# Designing a minibinder against Mycoplasma RimM

A phenylalanine on a β-strand of the target, the Mycoplasma ribosome maturation factor RimM, offered a binder both an aromatic ring to pack against and a backbone to pair with. The starting 81-residue minibinder met this site with a strand and a helix. All structures and binding effects described here were computed, and none was measured.

Target sequence: MNANLIKIGVIVNTFSIKGQVKVILNSDIVIDDLNKINTFFIETNDNFQVLRIQEINLNKNYLIVKFLNLNNINDVIKFKNKEIYCLKNQNITQLVSLINFKFTSFKTNGIIIDYMNNSYQQLIKVKSEDLKEFWVPLVDVFIKEIDYENQIIIAKNVEGLK

Starting binder: MPKYIVVIRIDDPDGEETETEIEVSSEDEMLELLEEAIGRLAEDSTATITFTLTPDEPHKHILYLDDEGDLFIKFKEVKKR

Folding the sequences together gives this model.
């Protein structure tokens, strides 16, 4: 579970009589495509309850989620205030987990020392081998690949950011 | 070289019981198989699906339905070291 799961947020309330719930993501969680999220896990005493997602939508600062076969508020009220998990996958980035990854690019190498997630963009802070510190947005212009197995971020076009 | 040998056993009291061995090369591929198995069972199957990672290791993930039809997964217990 801790090797297979990422804690992503909390069901903070029900949202409708038809069984939708309101979810707030943890601030270090970035999801590339909401439509690729199919399953939430909720921890119980010895295992996890598995909830299949029928529909998931972003509404400002929170998600509105409808689960498969849970069709009224009575089916979901019990999940209020429960933390939710997803299986690890490439669609979900936990920014805090990138700390201490190696950073490689054409002319600049270093290590990730910090992150920021605001309403406009997600960034990582790099400390380069020459001890300069600079921020890199987590977008395709600058990020070629994140290799989680080797804990390496391969970057491009970052010389202007130093 | 494969990193995981995943043995998928499907125990369906109303249907066929099967066992399949799949070699996967990464944790990502193993987790994709697990996600696919969750999707199959959530379609109101009565089956229990057991994932065994490397037949010689004590790691099992057991996907099952309870008496009320709610879906659960039990992950292998983490060893203290």
């Amino acid at each position: 579970m801790n090797a297979n799961l990422i804690k992503i947020g909390v069901i903070v309330n029900t949202f409708s009589i038809k069984g939708q719930v309101k979810v707030i993501l943890n601030s270090d969680i970035v999801i590339d495509d909401l439509n690729k999220i199919n399953t939430f896990f909720i921890e119980t005493n010895d295992n996890f309850q598995v909830l299949r997602i029928q529909e998931i939508n972003l509404n400002k600062n929170y998600l509105i989620v409808k689960f498969l076969n849970l069709n009224n508020i009575n089916d979901v009220i019990k999940f209020k205030n429960k933390e939710i998990y997803c299986l690890k996958n490439q669609n979900i980035t936990q920014l805090v987990s990138l700390i201490n990854f190696k950073f490689t690019s054409f002319k600049t190498n270093g290590i990730i020392i910090d992150y920021m997630n605001n309403s406009y963009q997600q960034l990582i802070k790099v400390k380069s081998e020459d001890l300069k510190e600079f921020w890199v947005p987590l977008v395709d212009v600058f990020i070629k690949e994140i290799d989680y197995e080797n804990q390496i971020i391969i970057a491009k076009n970052v010389e202007g950011l130093k | 070289m494969p990193k995981y040998i995943v043995v998928i056993r499907i125990d369906d009291p109303d249907g066929e019981e099967t066992e399949t061995e799949i070699e996967v090369s990464s944790e990502d591929e193993m987790l994709e198989l697990l996600e696919e198995a969750i999707g199959r069972l959530a379609e109101d199957s009565t089956a229990t699906i057991t994932f065994t990672l490397t037949p010689d290791e004590p790691h099992k993930h057991i996907l099952y339905l309870d008496d009320e039809g709610d879906l659960f997964i039990k992950f292998k217990e983490v060893k203290k070291r």

The binder's pairing strand formed backbone hydrogen bonds with target Phe48 and Val50, while its helix lay across target Phe41, Arg52 and Leu87. Each trial was compared with the reference, meaning the best design up to then. Mutations always refer to the binder.

## 1. Leu31Val and Leu71Ile

Binder Leu31, in the helix, touched target Asn4 and Lys88, while Leu71, in the pairing strand, packed against and hydrogen-bonded to target Val50. The variant ranked lower. It could not be placed reliably on the target, and neither mutation could be blamed individually.

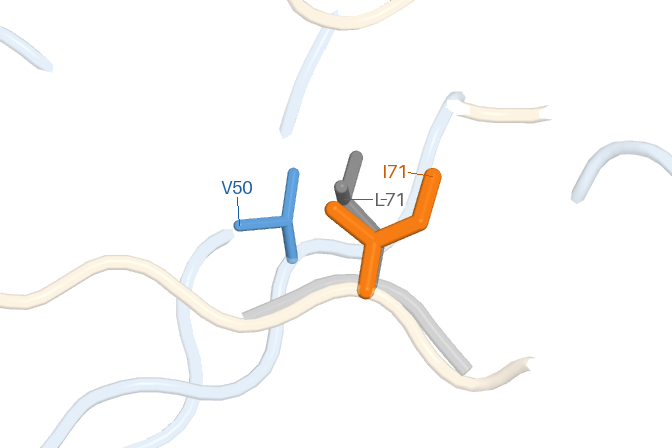
Leu71Ile beside target Val50, with the old side chain gray, the new one orange and target residues blue. The close-ups each come from a single predicted structure, whose polar contacts are dashed; the text follows the consensus of the predictions, so the two can differ.

## 2. Gly39Ala

Gly39, in the binder helix, only grazed target Arg52. Adding a methyl group left the ranking essentially unchanged, and the reference stayed. Alanine generally suits helices better than glycine, but its contact with the arginine was just as marginal.

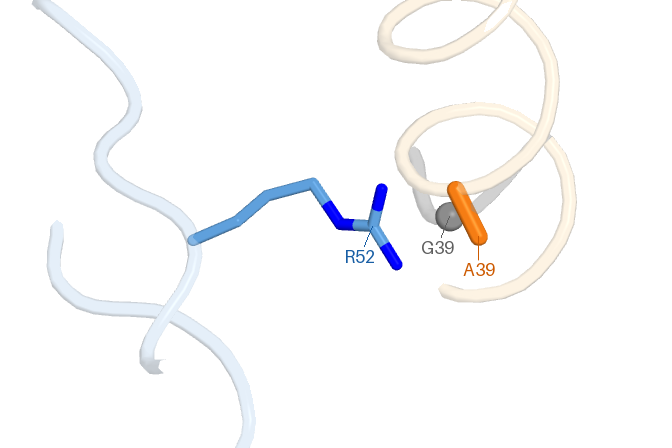
Gly39Ala near target Arg52.

## 3. Leu31Val and Phe75Ile

Here the shortening of Leu31 was combined with replacing binder Phe75, whose ring reached from the pairing strand to target Asn4, Leu5, Phe48 and Leu87. The result was a predicted loss, with no dependable binding pose. Shrinking both side chains may have left too little hydrophobic bulk against the target.

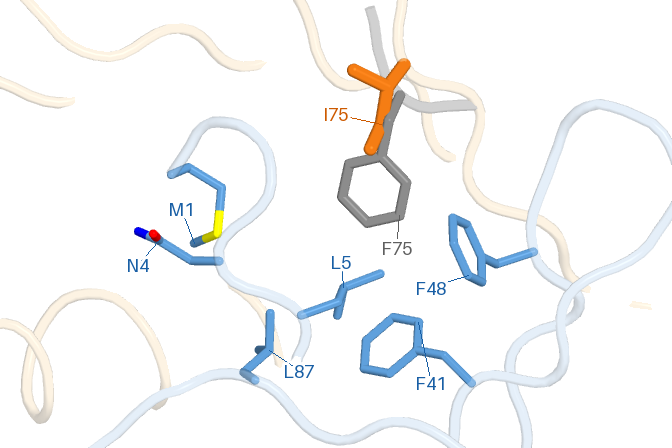
Phe75Ile among target Met1, Asn4, Leu5, Phe41, Phe48 and Leu87.

## 4. Leu31Val, Phe72Thr and Ile73Met

Leu31Val came with two strand mutations. Binder Phe72 had rested on target Gln49, and Ile73 had packed against target Phe41 and Val50 while pairing with the Phe48 backbone. This combination ranked below the reference. Its placement was too uncertain for contacts to explain why.

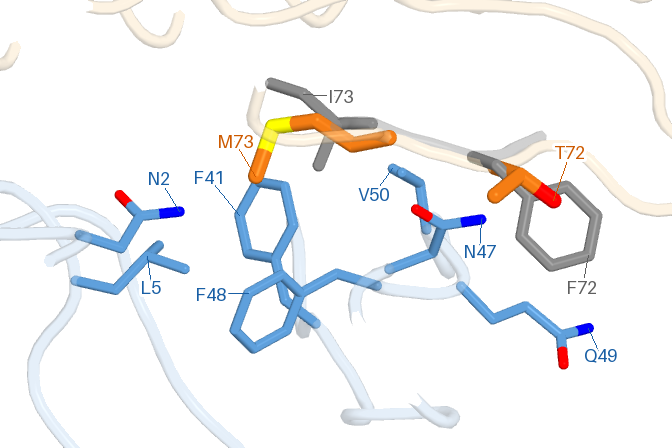
Ile73Met and Phe72Thr near target Leu5, Phe41, Phe48, Gln49 and Val50.

## 5. Leu31Val, Ile73Met and Phe75Ile

This trial changed binder Leu31, beside target Asn4 and Lys88, together with Ile73 and Phe75, which covered the hydrophobic patch around target Phe41 and Phe48. It brought a predicted gain and became the reference.

Met73 kept the backbone bond to target Phe48 and packed on Leu5 and Phe41, while Ile75 touched target Asn2 and Phe48. Val31 had no persistent contact, and binder Glu35 lost its hydrogen bond to target Thr39. Only Ile73Met separated this variant from trial 3, so methionine mattered in this setting, perhaps because its flexible chain filled space vacated by the Phe75 ring. It had not been enough in trial 4, where that ring remained.

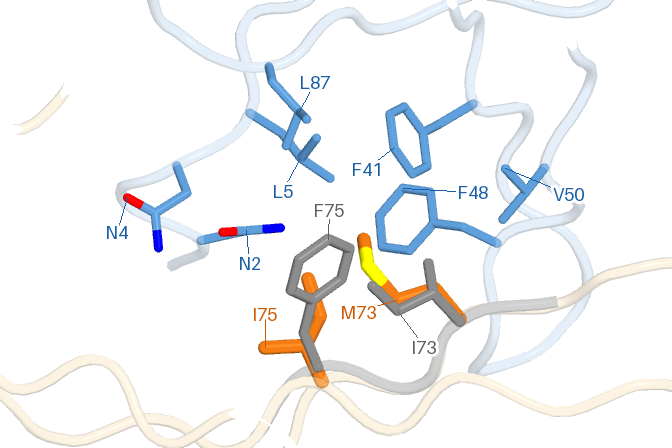
Phe75Ile and Ile73Met near target Asn2, Leu5, Phe41, Phe48 and Leu87.

## 6. Leu71Glu

Binder Leu71 held target Val50 through both backbone and side chain. Glutamate there caused a large predicted loss and was discarded. No credible pose emerged, but a likely reason is the cost of stripping water from a carboxylate to press it against valine.

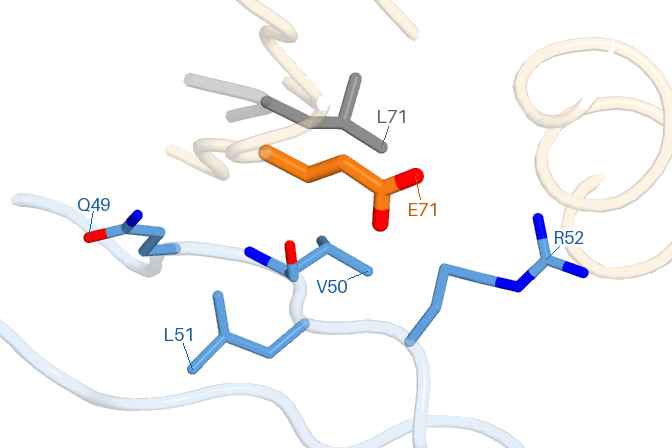
Leu71Glu beside target Gln49, Val50, Leu51 and Arg52.

## 7. Ile38Leu

Helix residue Ile38 had no lasting target contact in this reference. The leucine variant ranked lower, even though Leu38 reached target Val50 and binder Val31 picked up target Asn89. The contacts did not explain the loss, although leucine's different branching may have fitted the helix less well against its surroundings.

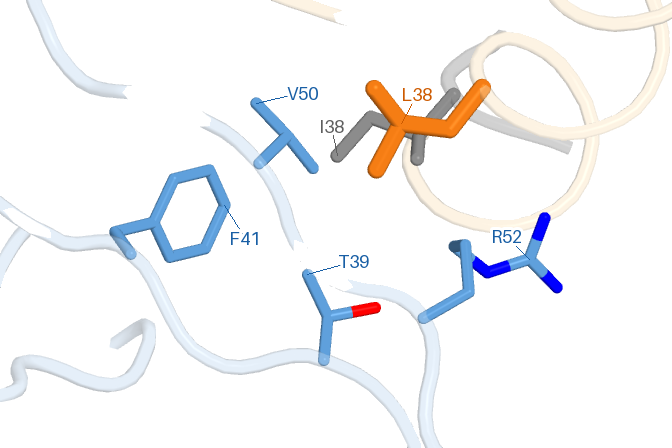
Ile38Leu near target Thr39, Phe41, Val50 and Arg52.

## 8. Lys74Arg

Lys74, on the binder's pairing strand, brushed target Asp46 and Asn47. Swapping in arginine gave a predicted loss. The new side chain skimmed the same residues without forming a salt bridge to the aspartate, leaving no visible cause for the decline.

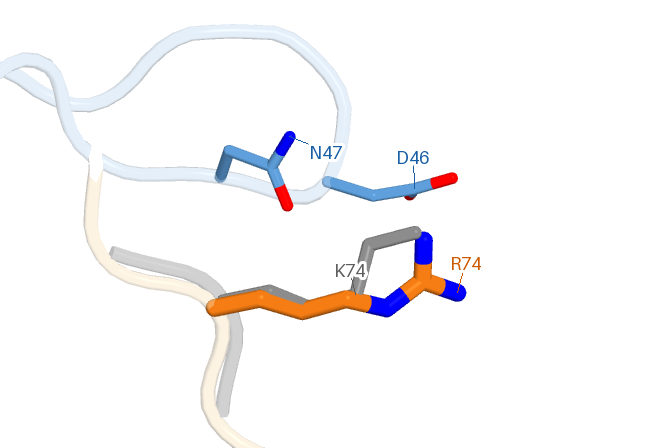
Lys74Arg near target Asp46 and Asn47.

## 9. Leu71Ile

The strand mutation from trial 1 returned alone, again replacing the leucine against target Val50. It ranked higher and was carried forward.

Ile71 preserved the packing and the backbone bond. Binder Glu35 also regained its hydrogen bond to target Thr39 and packed against target Asn38. Isoleucine's β-branched side chain favors strands, so it may have steadied the pairing while keeping the contact hydrophobic. Any such benefit depended on context, since trial 1 had ranked lower without Met73 and Ile75.

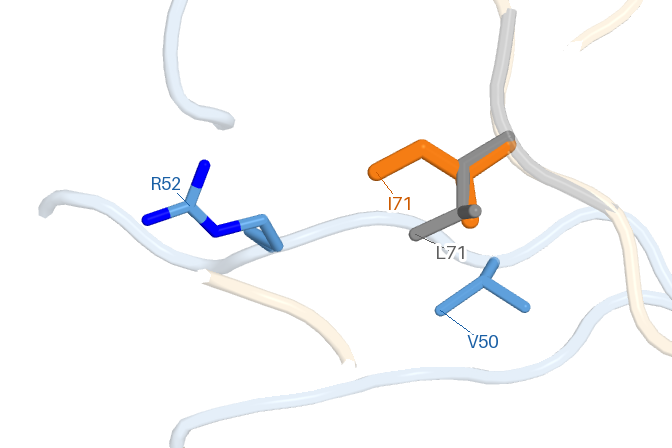
Leu71Ile beside target Val50 and Arg52.

## 10. Leu34Ile and Gly39Ala

In the binder helix, Leu34 packed on target Leu87 and Gly39 lay at the fringe of target Arg52. Mutating both produced a predicted gain and a new reference.

Ile34 stayed on Leu87, Ala39 still hardly reached Arg52, and binder Leu53 lost contact with target Asn4. The neutral result for Gly39Ala in trial 2 hinted at a better fit from Ile34, but the background had changed, so the credit remained shared.

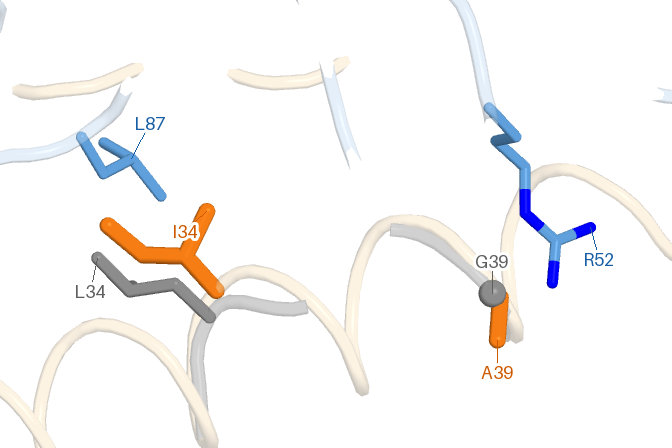
Leu34Ile and Gly39Ala with target Leu87 and Arg52.

## 11. Thr20Glu, Asp44Gly and His61Phe

Binder Thr20, in a strand, and Asp44, in a loop, had no regular target partners, whereas His61, in another strand, packed on target Asn4. The variant ranked higher, and all three mutations were kept.

Phe61 remained against Asn4, Glu20 and Gly44 stayed off the interface, and binder Pro2 gained contact with target Glu149. The less polar ring may have packed better, or glycine may have relaxed the loop, but no trial separated these effects.

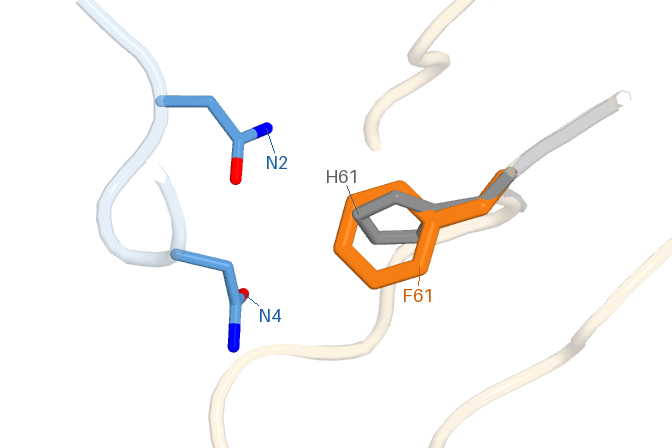
His61Phe beside target Asn2 and Asn4.

## 12. Ser45Ala

Ser45 sat in a binder loop without a consistent target contact. A predicted loss followed the removal of its hydroxyl. Ala45 gained no partner, and binder Phe72 lost its packing on target Asn47. The serine may have supported the loop's shape, influencing the interface indirectly.

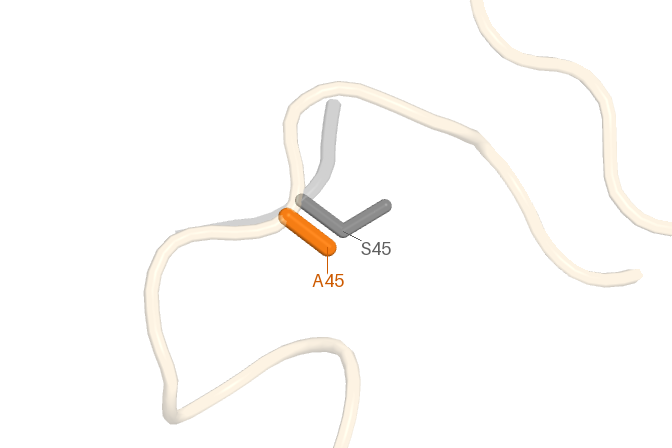
Ser45Ala, with no target residue close enough to be drawn.

## 13. Met30Lys, Glu36Lys and His59Gln

Binder helix residues Met30 and Glu36 had no steady hold on the target, and strand residue His59 lightly touched target Asn4. The variant ranked about level with the reference and was not adopted.

Lys30 and Gln59 each hydrogen-bonded to Asn4, and binder Leu53 returned to it, while Lys36 found no partner. However, binder Ile75 lost target Asn2 and Leu5. The new polar bonds, which must compete with water, may only have offset the lost packing.

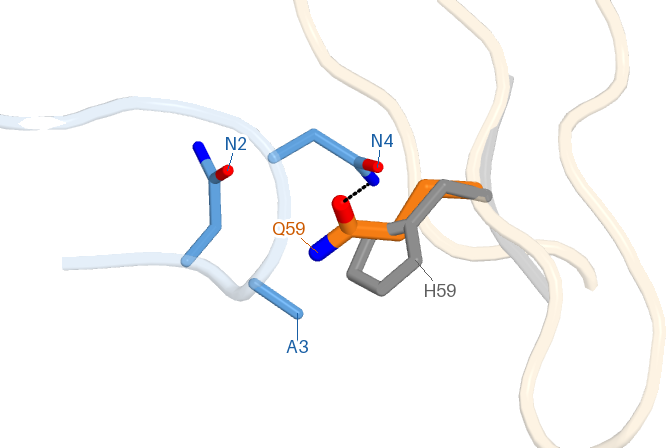
His59Gln beside target Asn2, Ala3 and Asn4.

## 14. Glu35Leu, Ile38Trp and Phe61Gln

In the reference, binder Glu35 hydrogen-bonded to target Asn38 and Thr39, Ile38 now packed on target Val50 and Arg52, and Phe61 rested on target Asn4. Replacing all three ranked far lower and left no trustworthy pose. Leucine cannot make glutamate's side-chain hydrogen bonds, tryptophan may have crowded the interface, and glutamine removed a ring. Any of these could have contributed.

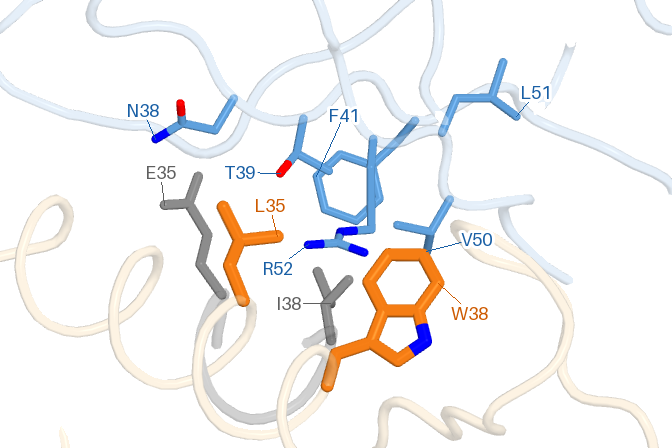
Ile38Trp and Glu35Leu overlaid on the reference, near target Asn38, Thr39, Phe41, Val50 and Arg52.

## 15. Glu23Arg, Asp70Glu and Phe72Thr

Binder Glu23 lay in a strand off the interface. On the pairing strand, Asp70 grazed target Gln49 and Lys78, and Phe72 covered target Asn47, Phe48 and Gln49. The mutations made no appreciable predicted difference, so the reference stood.

Glu70 hydrogen-bonded to Gln49, Thr72 retained only Asn47, and Arg23 stayed clear of the target. Binder Pro2 lost target Glu149. The new bond may have compensated for the missing ring, help that Thr72 had lacked in trial 4.

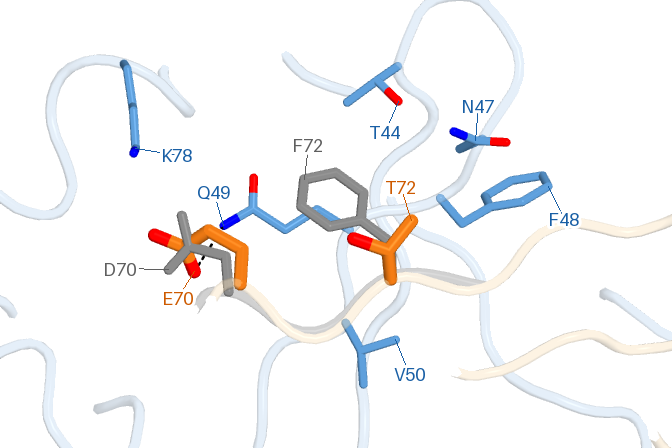
Phe72Thr and Asp70Glu near target Asn47, Phe48, Gln49 and Lys78.

## What this target wants from a binder

The best design came from trial 11 and ranked far above the start, with a confidently predicted interface. It carried Thr20Glu, Leu31Val, Leu34Ile, Gly39Ala, Asp44Gly, His61Phe, Leu71Ile, Ile73Met and Phe75Ile.

Final binder: MPKYIVVIRIDDPDGEETEEEIEVSSEDEMVELIEEAIARLAEGSTATITFTLTPDEPHKFILYLDDEGDIFMKIKEVKKR

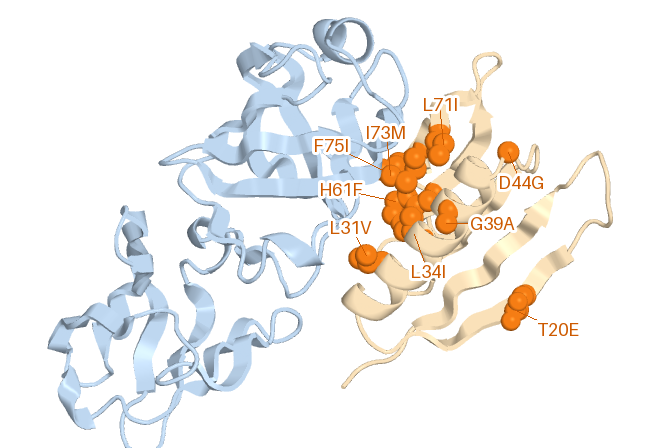
The final complex, with the target pale blue, the binder pale orange and side chains that differ from the start as orange spheres.

The predictions favored a binder strand paired with target Phe48 and Val50 and lined with hydrophobic side chains: β-branched Ile71 on Val50, flexible Met73 on Leu5 and Phe41, and Ile75 on Leu5 and Phe48. These worked as a set, since the same mutations ranked differently in other combinations.

On the helix, the favored design placed compact aliphatic residues against the target, with Val31 and Ile34 on Leu87 and Ile38 on Val50 and Arg52. Polar partners lined the rim, where binder Glu35 bonded to target Asn38 and Thr39, and binder Glu27 formed a salt bridge with target Lys88. Binder Phe61 covered target Asn4.

The predictions argued most clearly against a negative charge at binder position 71, and against making Glu35Leu, Ile38Trp and Phe61Gln together. Even the conservative Ile38Leu, Lys74Arg and Ser45Ala ranked lower, and extra hydrogen bonds at the rim brought no predicted gain when packing was lost alongside them.